# Designing an antibody against the SAND domain of interferon-induced protein 75

The target is the SAND domain of *Mus caroli* interferon-induced protein 75: NDAVDFLSPTFPVTCGKANGTLFQEKLKQGVSKKCIQNEAGDWLTVKEFLNEGRRATSKDWKKAIRCNGETLRQLEQKGLLF

The starting antibody Fv, numbered sequentially along each chain (H: heavy, L: light, target residues unprefixed): VH: QVQLQESGPGLVKPSETLSLTCTVSGFSFSRLVVHWVRQAPGKGLEWLGVIYYNGSTHYNTPFTSRLTISVDTSKNQFSLKLSSVTAADTAVYYCARDPRFIFDHWGQGTLVTVSS VL: EIVLTQSPDFQSVTPKEKVTITCRASQSVYSLLHWYQQKPDQSPKLLIKHASRLVSGIPSRFSGSGSGTDFTLTINSLEAEDAATYYCQQVLERPWTFGQGTKLEIK

Predicted starting complex, target first:
Amino acid sequence: NDAVDFLSPTFPVTCGKANGTLFQEKLKQGVSKKCIQNEAGDWLTVKEFLNEGRRATSKDWKKAIRCNGETLRQLEQKGLLF
Amino acid sequence: QVQLQESGPGLVKPSETLSLTCTVSGFSFSRLVVHWVRQAPGKGLEWLGVIYYNGSTHYNTPFTSRLTISVDTSKNQFSLKLSSVTAADTAVYYCARDPRFIFDHWGQGTLVTVSS
Amino acid sequence: EIVLTQSPDFQSVTPKEKVTITCRASQSVYSLLHWYQQKPDQSPKLLIKHASRLVSGIPSRFSGSGSGTDFTLTINSLEAEDAATYYCQQVLERPWTFGQGTKLEIK
């Protein structure tokens, strides 16, 4: 019942213990755009979300951010994102 | 099975505070995001504000000085207080849940009339 | 604040006709727009999410289209039970705004 719909313009993401919702169209405008809404309703950039997840030093944000247990890099490699 | 139900007094005097409760059942409280929306008689829908799991709130700009939304997690209850009401605040008040920016479940609404 | 303007405000319609309601946003909301149906004395009921995705349980005569600033709700063969007020809603950014509504009545 919690299966992710990759046709949806938004989907859940995690980074460490941080949870958020990624707005795909905002991210397509650039990684410096506010594209993730956290659990408090604040809009974050990818970097800010990594900071919330205590992964600020990650060199590859697609490996640090997960959707439904898989990294965004894994999902990209499967052709499901990006 | 998800249910939201608004309750509170139907009549409030001008200048007083309108107080409503939204009781939510049928799902886990820890991820719950609840919005309040109102509708004046014969008019459209007006978003009032939202409360997030951690208690953070955001209010529509005209209401920032008068509106308080809160949650009591021990009772699965969300509250709305709107101070200094006038006849313009007469409306049906709804609570609605928001899984990822979709208001998929709404309460039945409760009419509040502001009248002396 | 993103303003949503619906057209028409009101329409008197005959059963079996095709009905089109539009919603125009003051700035791009991408596909982050929903449609609701509200019958008298009832709460709003979600019909279409994300511009074009029909909600489970909603009759297939309802469809949505559009992206960016221009969106359309279509009822392909109107039934008497579809007499209601219809609202669009954007969910790109706070405040979450609604269109002013389109009331459909049956002749």

Every structure and binding outcome here is a computational prediction, not a measurement.

## The heavy chain and the Glu39 loop

Q: H:Arg31 forms a salt bridge with target Glu39, H:Tyr52 covers Glu39 through Gly41, L:Leu32 touches Pro9 and Phe23, and L:Arg53 pairs with Asp5. What do H:R31S, H:Y52L, L:L32F and L:R53Q do together?

A: Predicted affinity is about the same, so the starting design remains our reference, the best so far. Both salt bridges vanish, but the pose shifts and L:Phe32 meets Thr10, Thr21 and Trp43, perhaps compensating.

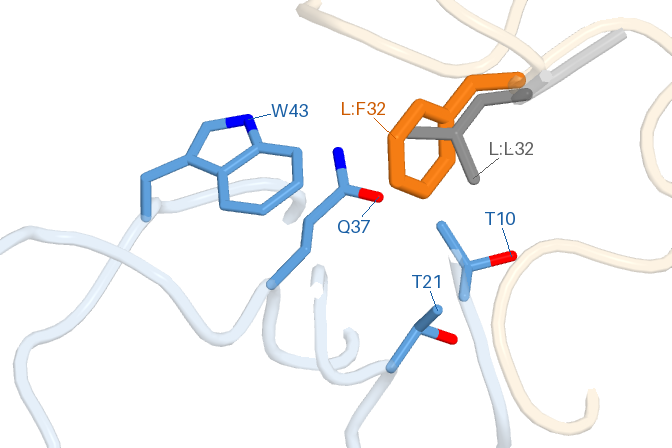
L:L32F near Thr10, Thr21, Gln37 and Trp43, with the old binder overlaid on the new pose (old side chain gray, new orange, target blue). Only one of the repeated predictions is pictured each time, with dashes for its possible hydrogen bonds; the text follows the consensus of the predictions, so the two can differ.

Q: H:Ser56 rests against Ala40. How does H:S56I fare?

A: It is predicted to impair binding. No reliable pose emerges; a branched side chain may fit poorly in this arrangement.

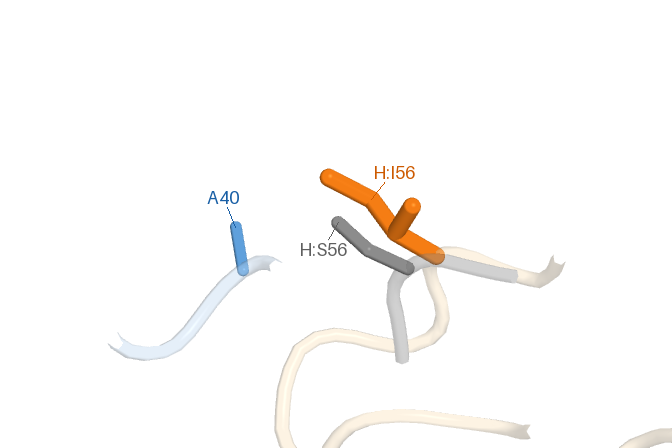
H:S56I beside Ala40.

Q: H:Val33 has no lasting target contact. What about H:V33I?

A: Predicted affinity is essentially unchanged. Isoleucine doesn't engage the target either, although other residues gain contacts.

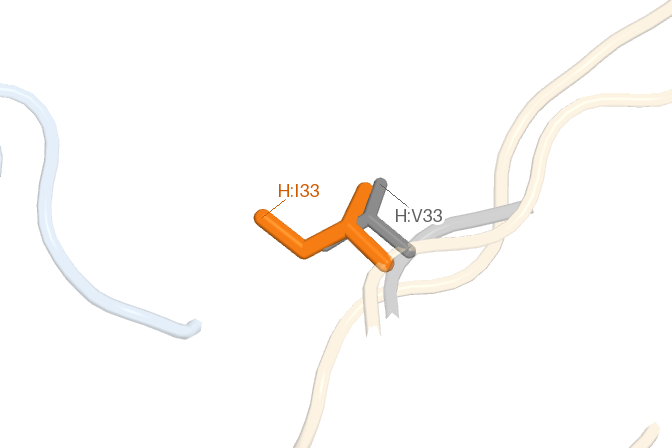
H:V33I, with no target residue close enough to show.

Q: H:Tyr52, H:Asn54 and H:Ser56 all touch Ala40. What happens with H:Y52F, H:N54S and H:S56I?

A: Predicted affinity is much lower. Without a dependable pose, contacts cannot explain why.

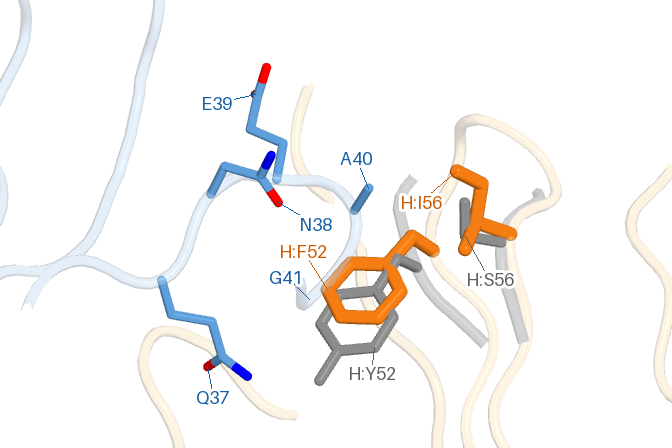
H:Y52F and H:S56I beside Gln37 through Gly41.

Q: H:Tyr52 lies along the Glu39 loop, while L:Ser31 grazes Pro9, and L:Val91 and L:Leu92 brush Phe23. What do H:Y52H, L:S31I, L:V91L and L:L92Y do?

A: This mutant is predicted to impair binding severely. Its pose is uncertain, though three enlarged light-chain residues could cause crowding.

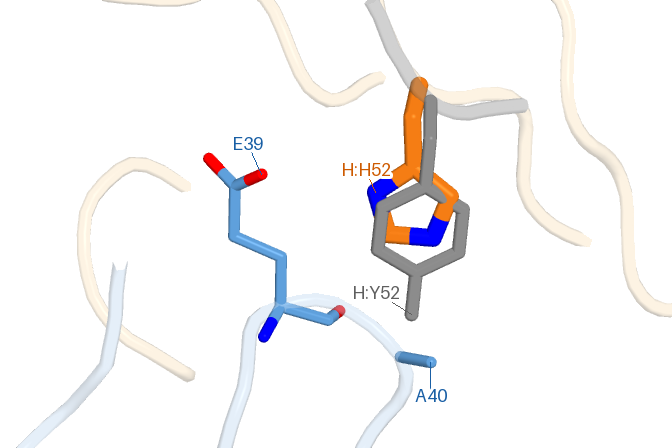
H:Y52H near Glu39 and Ala40, old binder overlaid on the new pose.

Q: H:Asn54 sits against Ala40. What does H:N54R do?

A: Predicted affinity is higher, and this mutant becomes the reference. The arginine finds no steady partner, but H:Ser56 gains a hydrogen bond to the Ala40 backbone and L:Arg53 reaches Leu7. The benefit may be indirect.

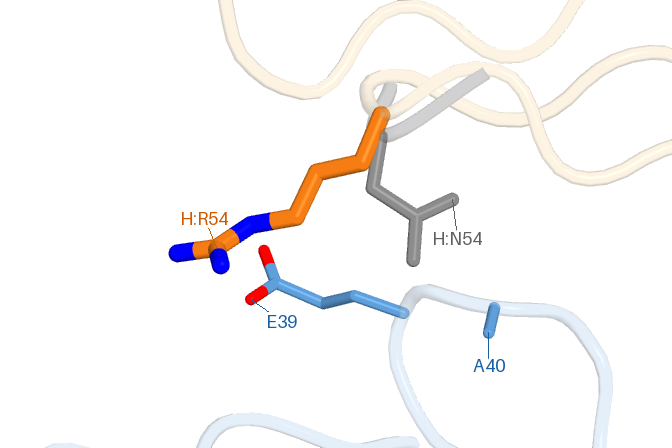
H:N54R near Glu39 and Ala40.

## The surface from Asp5 to Pro12

Q: H:Tyr52 now hydrogen-bonds to Gln37, H:Ser56 and H:His58 bond to the Ala40 backbone, and H:Arg100 leans on Pro12. What follows from H:Y52F, H:S56I, H:H58N and H:R100N?

A: Predicted affinity is much higher, and all four swaps enter the reference. In a shifted pose, H:Phe52 and H:Ile56 lie against Glu39, H:Asn58 has no steady contact, and H:Asn100 hydrogen-bonds to Ser8 and Thr10. New salt bridges join H:Arg97 to Asp2 and L:Lys49 to Asp5.

Asparagine's short amide can both donate and accept hydrogen bonds, which plausibly suits these hydroxyl-bearing target residues, but no single swap can take the credit. H:Y52F and H:S56I appeared in earlier losses, so their surroundings seem to matter.

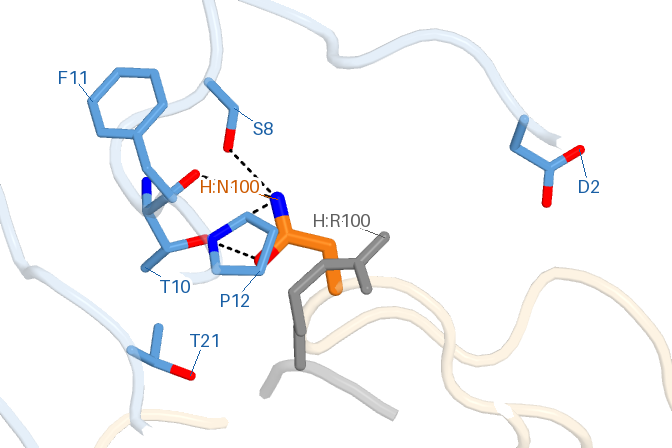
H:R100N with Asp2, Ser8, Thr10, Phe11, Pro12 and Thr21.

Q: L:Leu32 spans Pro9 and Phe23. How does L:L32V compare?

A: Predicted affinity is far lower. Valine keeps Phe23 but loses Pro9, and H:Asn100 lets go of Ser8. The shorter side chain probably cannot bridge both hydrophobic partners in this setting.

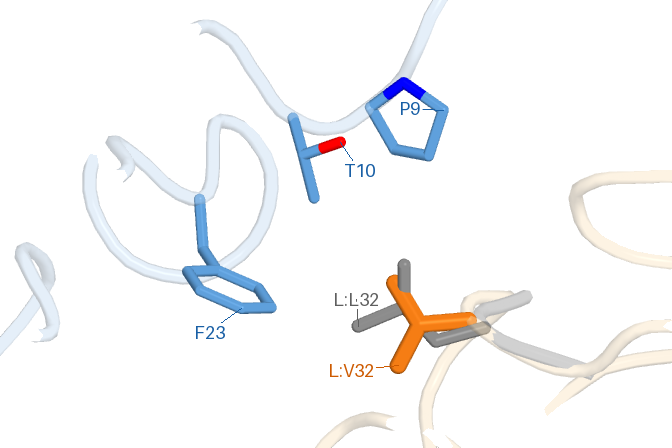
L:L32V near Pro9, Thr10 and Phe23.

Q: H:Phe52 lies against Glu39. What does H:F52N do?

A: The swap is predicted to impair binding greatly, and no convincing pose remains. A small polar amide may lack the packing surface that phenylalanine, tyrosine or leucine provides.

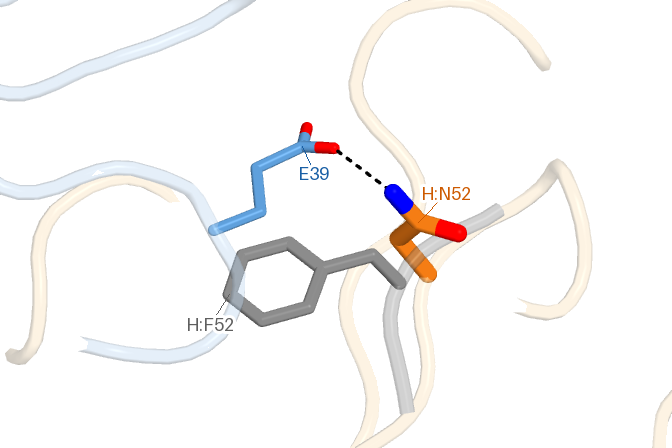
H:F52N beside Glu39, old binder overlaid on the new pose.

Q: L:Leu32 and L:His50 share Pro9, L:Arg53 holds Asp5 and Leu7, and L:Glu93 hydrogen-bonds to Trp43. What about L:L32W, L:H50Y, L:R53H and L:E93Y?

A: Much lower predicted affinity results. The pose is unresolved, so crowding by the new rings and the loss of charged contacts are only possible explanations.

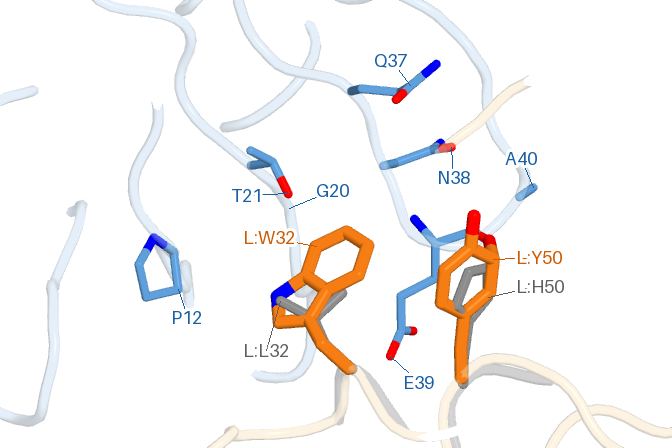
L:L32W and L:H50Y with Pro12, Thr21 and Gln37 through Ala40, old binder overlaid on the new pose.

Q: L:Arg53 pairs with Asp5 and hydrogen-bonds to the Leu7 backbone. What does L:R53H do alone?

A: Predicted affinity is sharply lower. Histidine holds neither partner, and H:Asn100 loses bonds to Ser8 and Thr10. This pose seems to depend on arginine's reach and charge, although the starting design tolerated glutamine among other swaps.

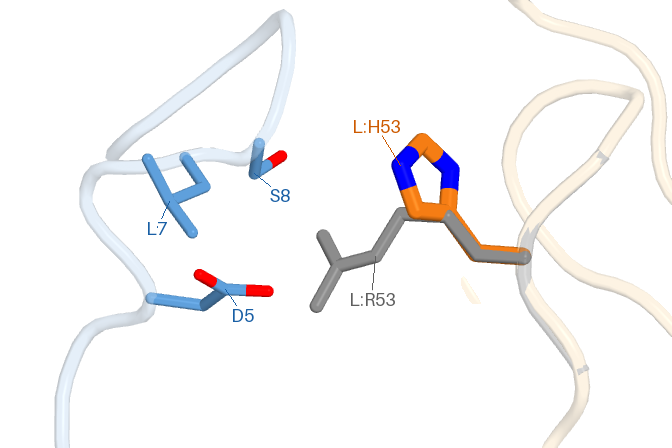
L:R53H near Asp5, Leu7 and Ser8.

Q: The framework residue L:Lys49 also forms a salt bridge with Asp5. How does L:K49R fare?

A: It is predicted to impair binding substantially. The salt bridge survives, yet H:Asn100 again loses bonds to Ser8 and Thr10. Arginine's broader tip may nudge the target out of alignment even though the charge is conserved.

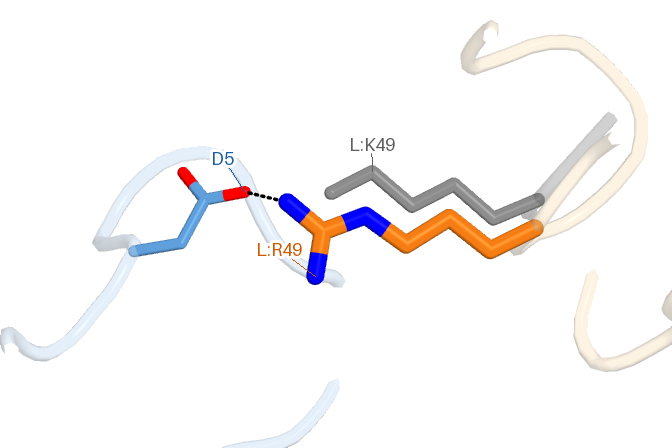
L:K49R beside Asp5.

## Around Phe23, Gln37 and Trp43

Q: H:Leu32 has no stable contact, H:Arg54 skims Lys17 and Asn19, and L:Glu93 bonds to Trp43. What do H:L32N, H:R54S and L:E93D do?

A: Together they are predicted to improve binding, giving a new reference. H:Asn32 stays unengaged, H:Ser54 hydrogen-bonds to Glu39, L:Asp93 keeps the Trp43 bond, and L:Arg94 gains one to Gln37. Shorter side chains may let these polar groups meet more comfortably.

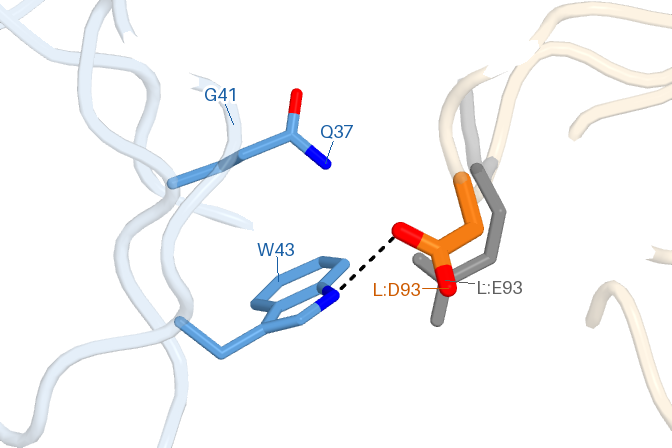
L:E93D with Gln37, Gly41 and Trp43.

Q: L:Tyr30 covers Glu25 and Lys26, L:Arg53 pairs with Asp5, and L:Leu92 nestles against Phe23 and Trp43. What happens with L:Y30D, L:R53N and L:L92A?

A: Predicted affinity is lower. Both Asp5 salt bridges disappear, alanine scarcely reaches the two rings, and L:Asp30 sits against the like-charged Glu25. Any of these could contribute.

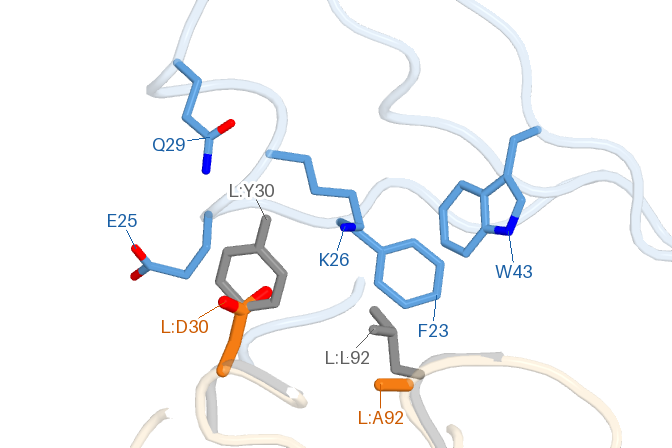
L:L92A and L:Y30D with Phe23, Glu25, Lys26, Gln29 and Trp43.

Q: H:Phe101 touches Thr21, Gln37 and Phe23, whose ring also meets L:Leu32 and L:Leu92. What about H:F101R, L:L32V and L:L92M?

A: Predicted affinity holds roughly level, and the reference stays. H:Arg101 hydrogen-bonds to Thr21 and Gln37, methionine retains Phe23 and Trp43, and valine now reaches Pro9, Thr10 and Phe23. The changed surroundings apparently offset valine's earlier cost.

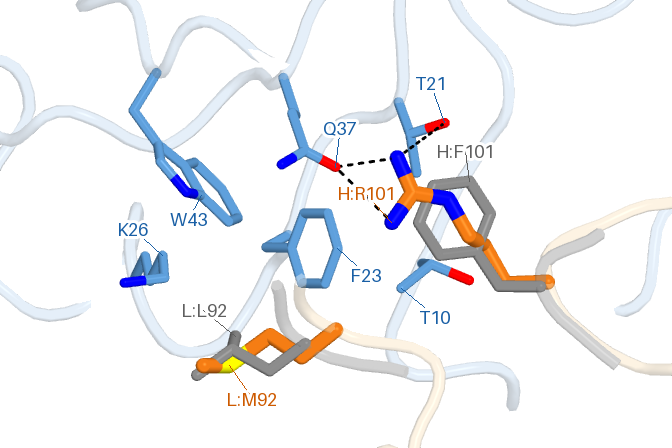
H:F101R and L:L92M with Thr21, Phe23, Gln37 and Trp43.

## The heavy chain's polar contacts

Q: H:Ser54 hydrogen-bonds to Glu39. What does H:S54H change?

A: Very little in predicted affinity, so serine stays. Histidine keeps the bond and adds packing, perhaps balanced by L:Arg94 losing its bond to Gln37.

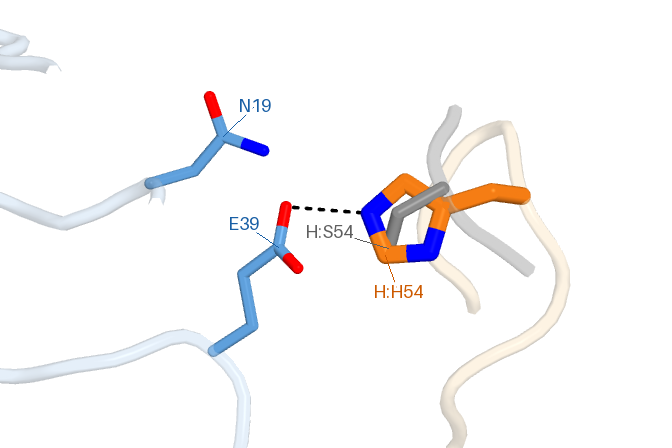
H:S54H near Asn19 and Glu39.

Q: H:Asn58 now bonds to the Ala40 backbone, H:Pro99 has no steady partner, and H:Asn100 holds Ser8 and Thr10. What follows from H:N58H, H:P99Y and H:N100R?

A: Predicted affinity is far lower, with no trustworthy pose. Two swaps restore starting residues that may no longer suit this arrangement, and removing proline could loosen the loop.

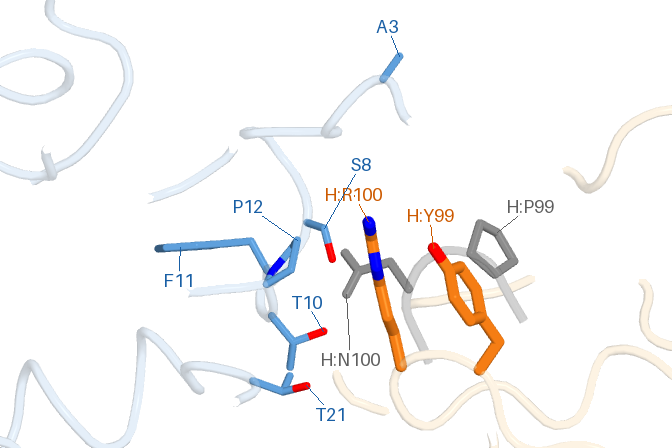
H:N100R and H:P99Y with Ser8, Thr10, Phe11 and Pro12.

Q: H:Arg31 hydrogen-bonds to Asn68, H:Ser54 bonds to Glu39, and L:Lys49 pairs with Asp5. How do H:R31S, H:S54Y and L:K49Q fare?

A: The mutant is predicted to impair binding. Tyrosine preserves the Glu39 bond, so the lost Asn68 bond and Asp5 salt bridge are likelier causes, though neither is tested alone.

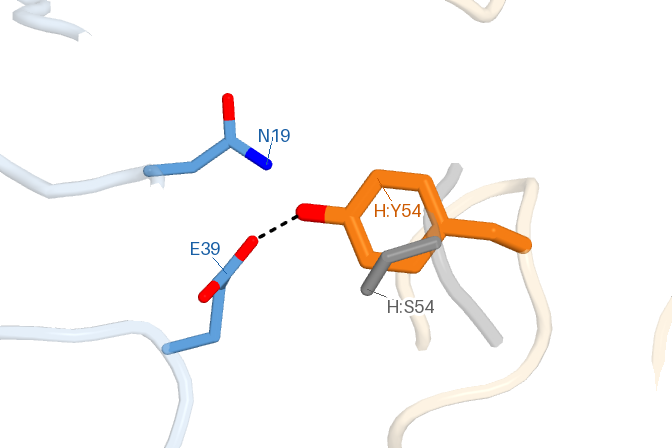
H:S54Y near Asn19 and Glu39.

## The whole interface

The best design carries H:L32N, H:Y52F, H:N54S, H:S56I, H:H58N, H:R100N and L:E93D. Its modelled interface is confident, and its predicted affinity is much higher than the starting design's.

Its sequence: VH: QVQLQESGPGLVKPSETLSLTCTVSGFSFSRNVVHWVRQAPGKGLEWLGVIFYSGITNYNTPFTSRLTISVDTSKNQFSLKLSSVTAADTAVYYCARDPNFIFDHWGQGTLVTVSS VL: EIVLTQSPDFQSVTPKEKVTITCRASQSVYSLLHWYQQKPDQSPKLLIKHASRLVSGIPSRFSGSGSGTDFTLTINSLEAEDAATYYCQQVLDRPWTFGQGTKLEIK

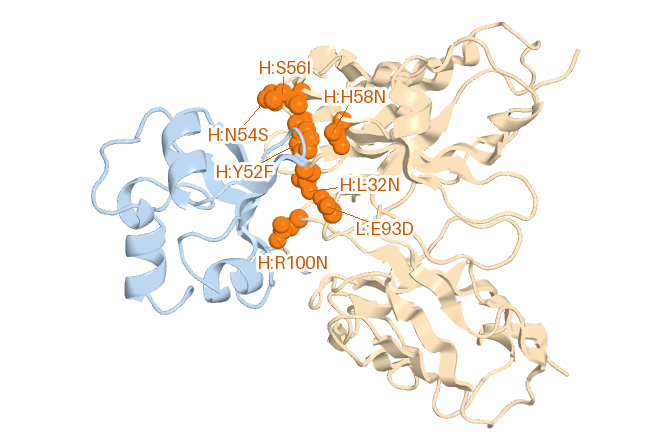
The final complex, target pale blue and binder pale orange, with side chains that differ from the start as orange spheres.

Along the target's Asp5 to Thr10 stretch, the predictions favor precisely sized polar partners: L:Lys49 and L:Arg53 for Asp5, and H:Asn100 for Ser8 and Thr10. Around Pro9, Phe23 and Trp43, they favor substantial hydrophobic surfaces, supplied by L:Leu32, L:Leu92 and H:Phe101, with L:Asp93 hydrogen-bonding to Trp43. At Glu39, they favor packing from H:Phe52 and H:Ile56 beside a hydrogen-bonding serine or histidine at H:54.

The predictions argue against a small polar residue at H:52, shortening L:Leu32 alone, introducing several light-chain rings at once, or replacing either Asp5 partner, even conservatively. They also favor judging swaps in context: H:Y52F, H:N54S and H:S56I together sharply lower the starting design's predicted affinity, yet all three belong to the best design.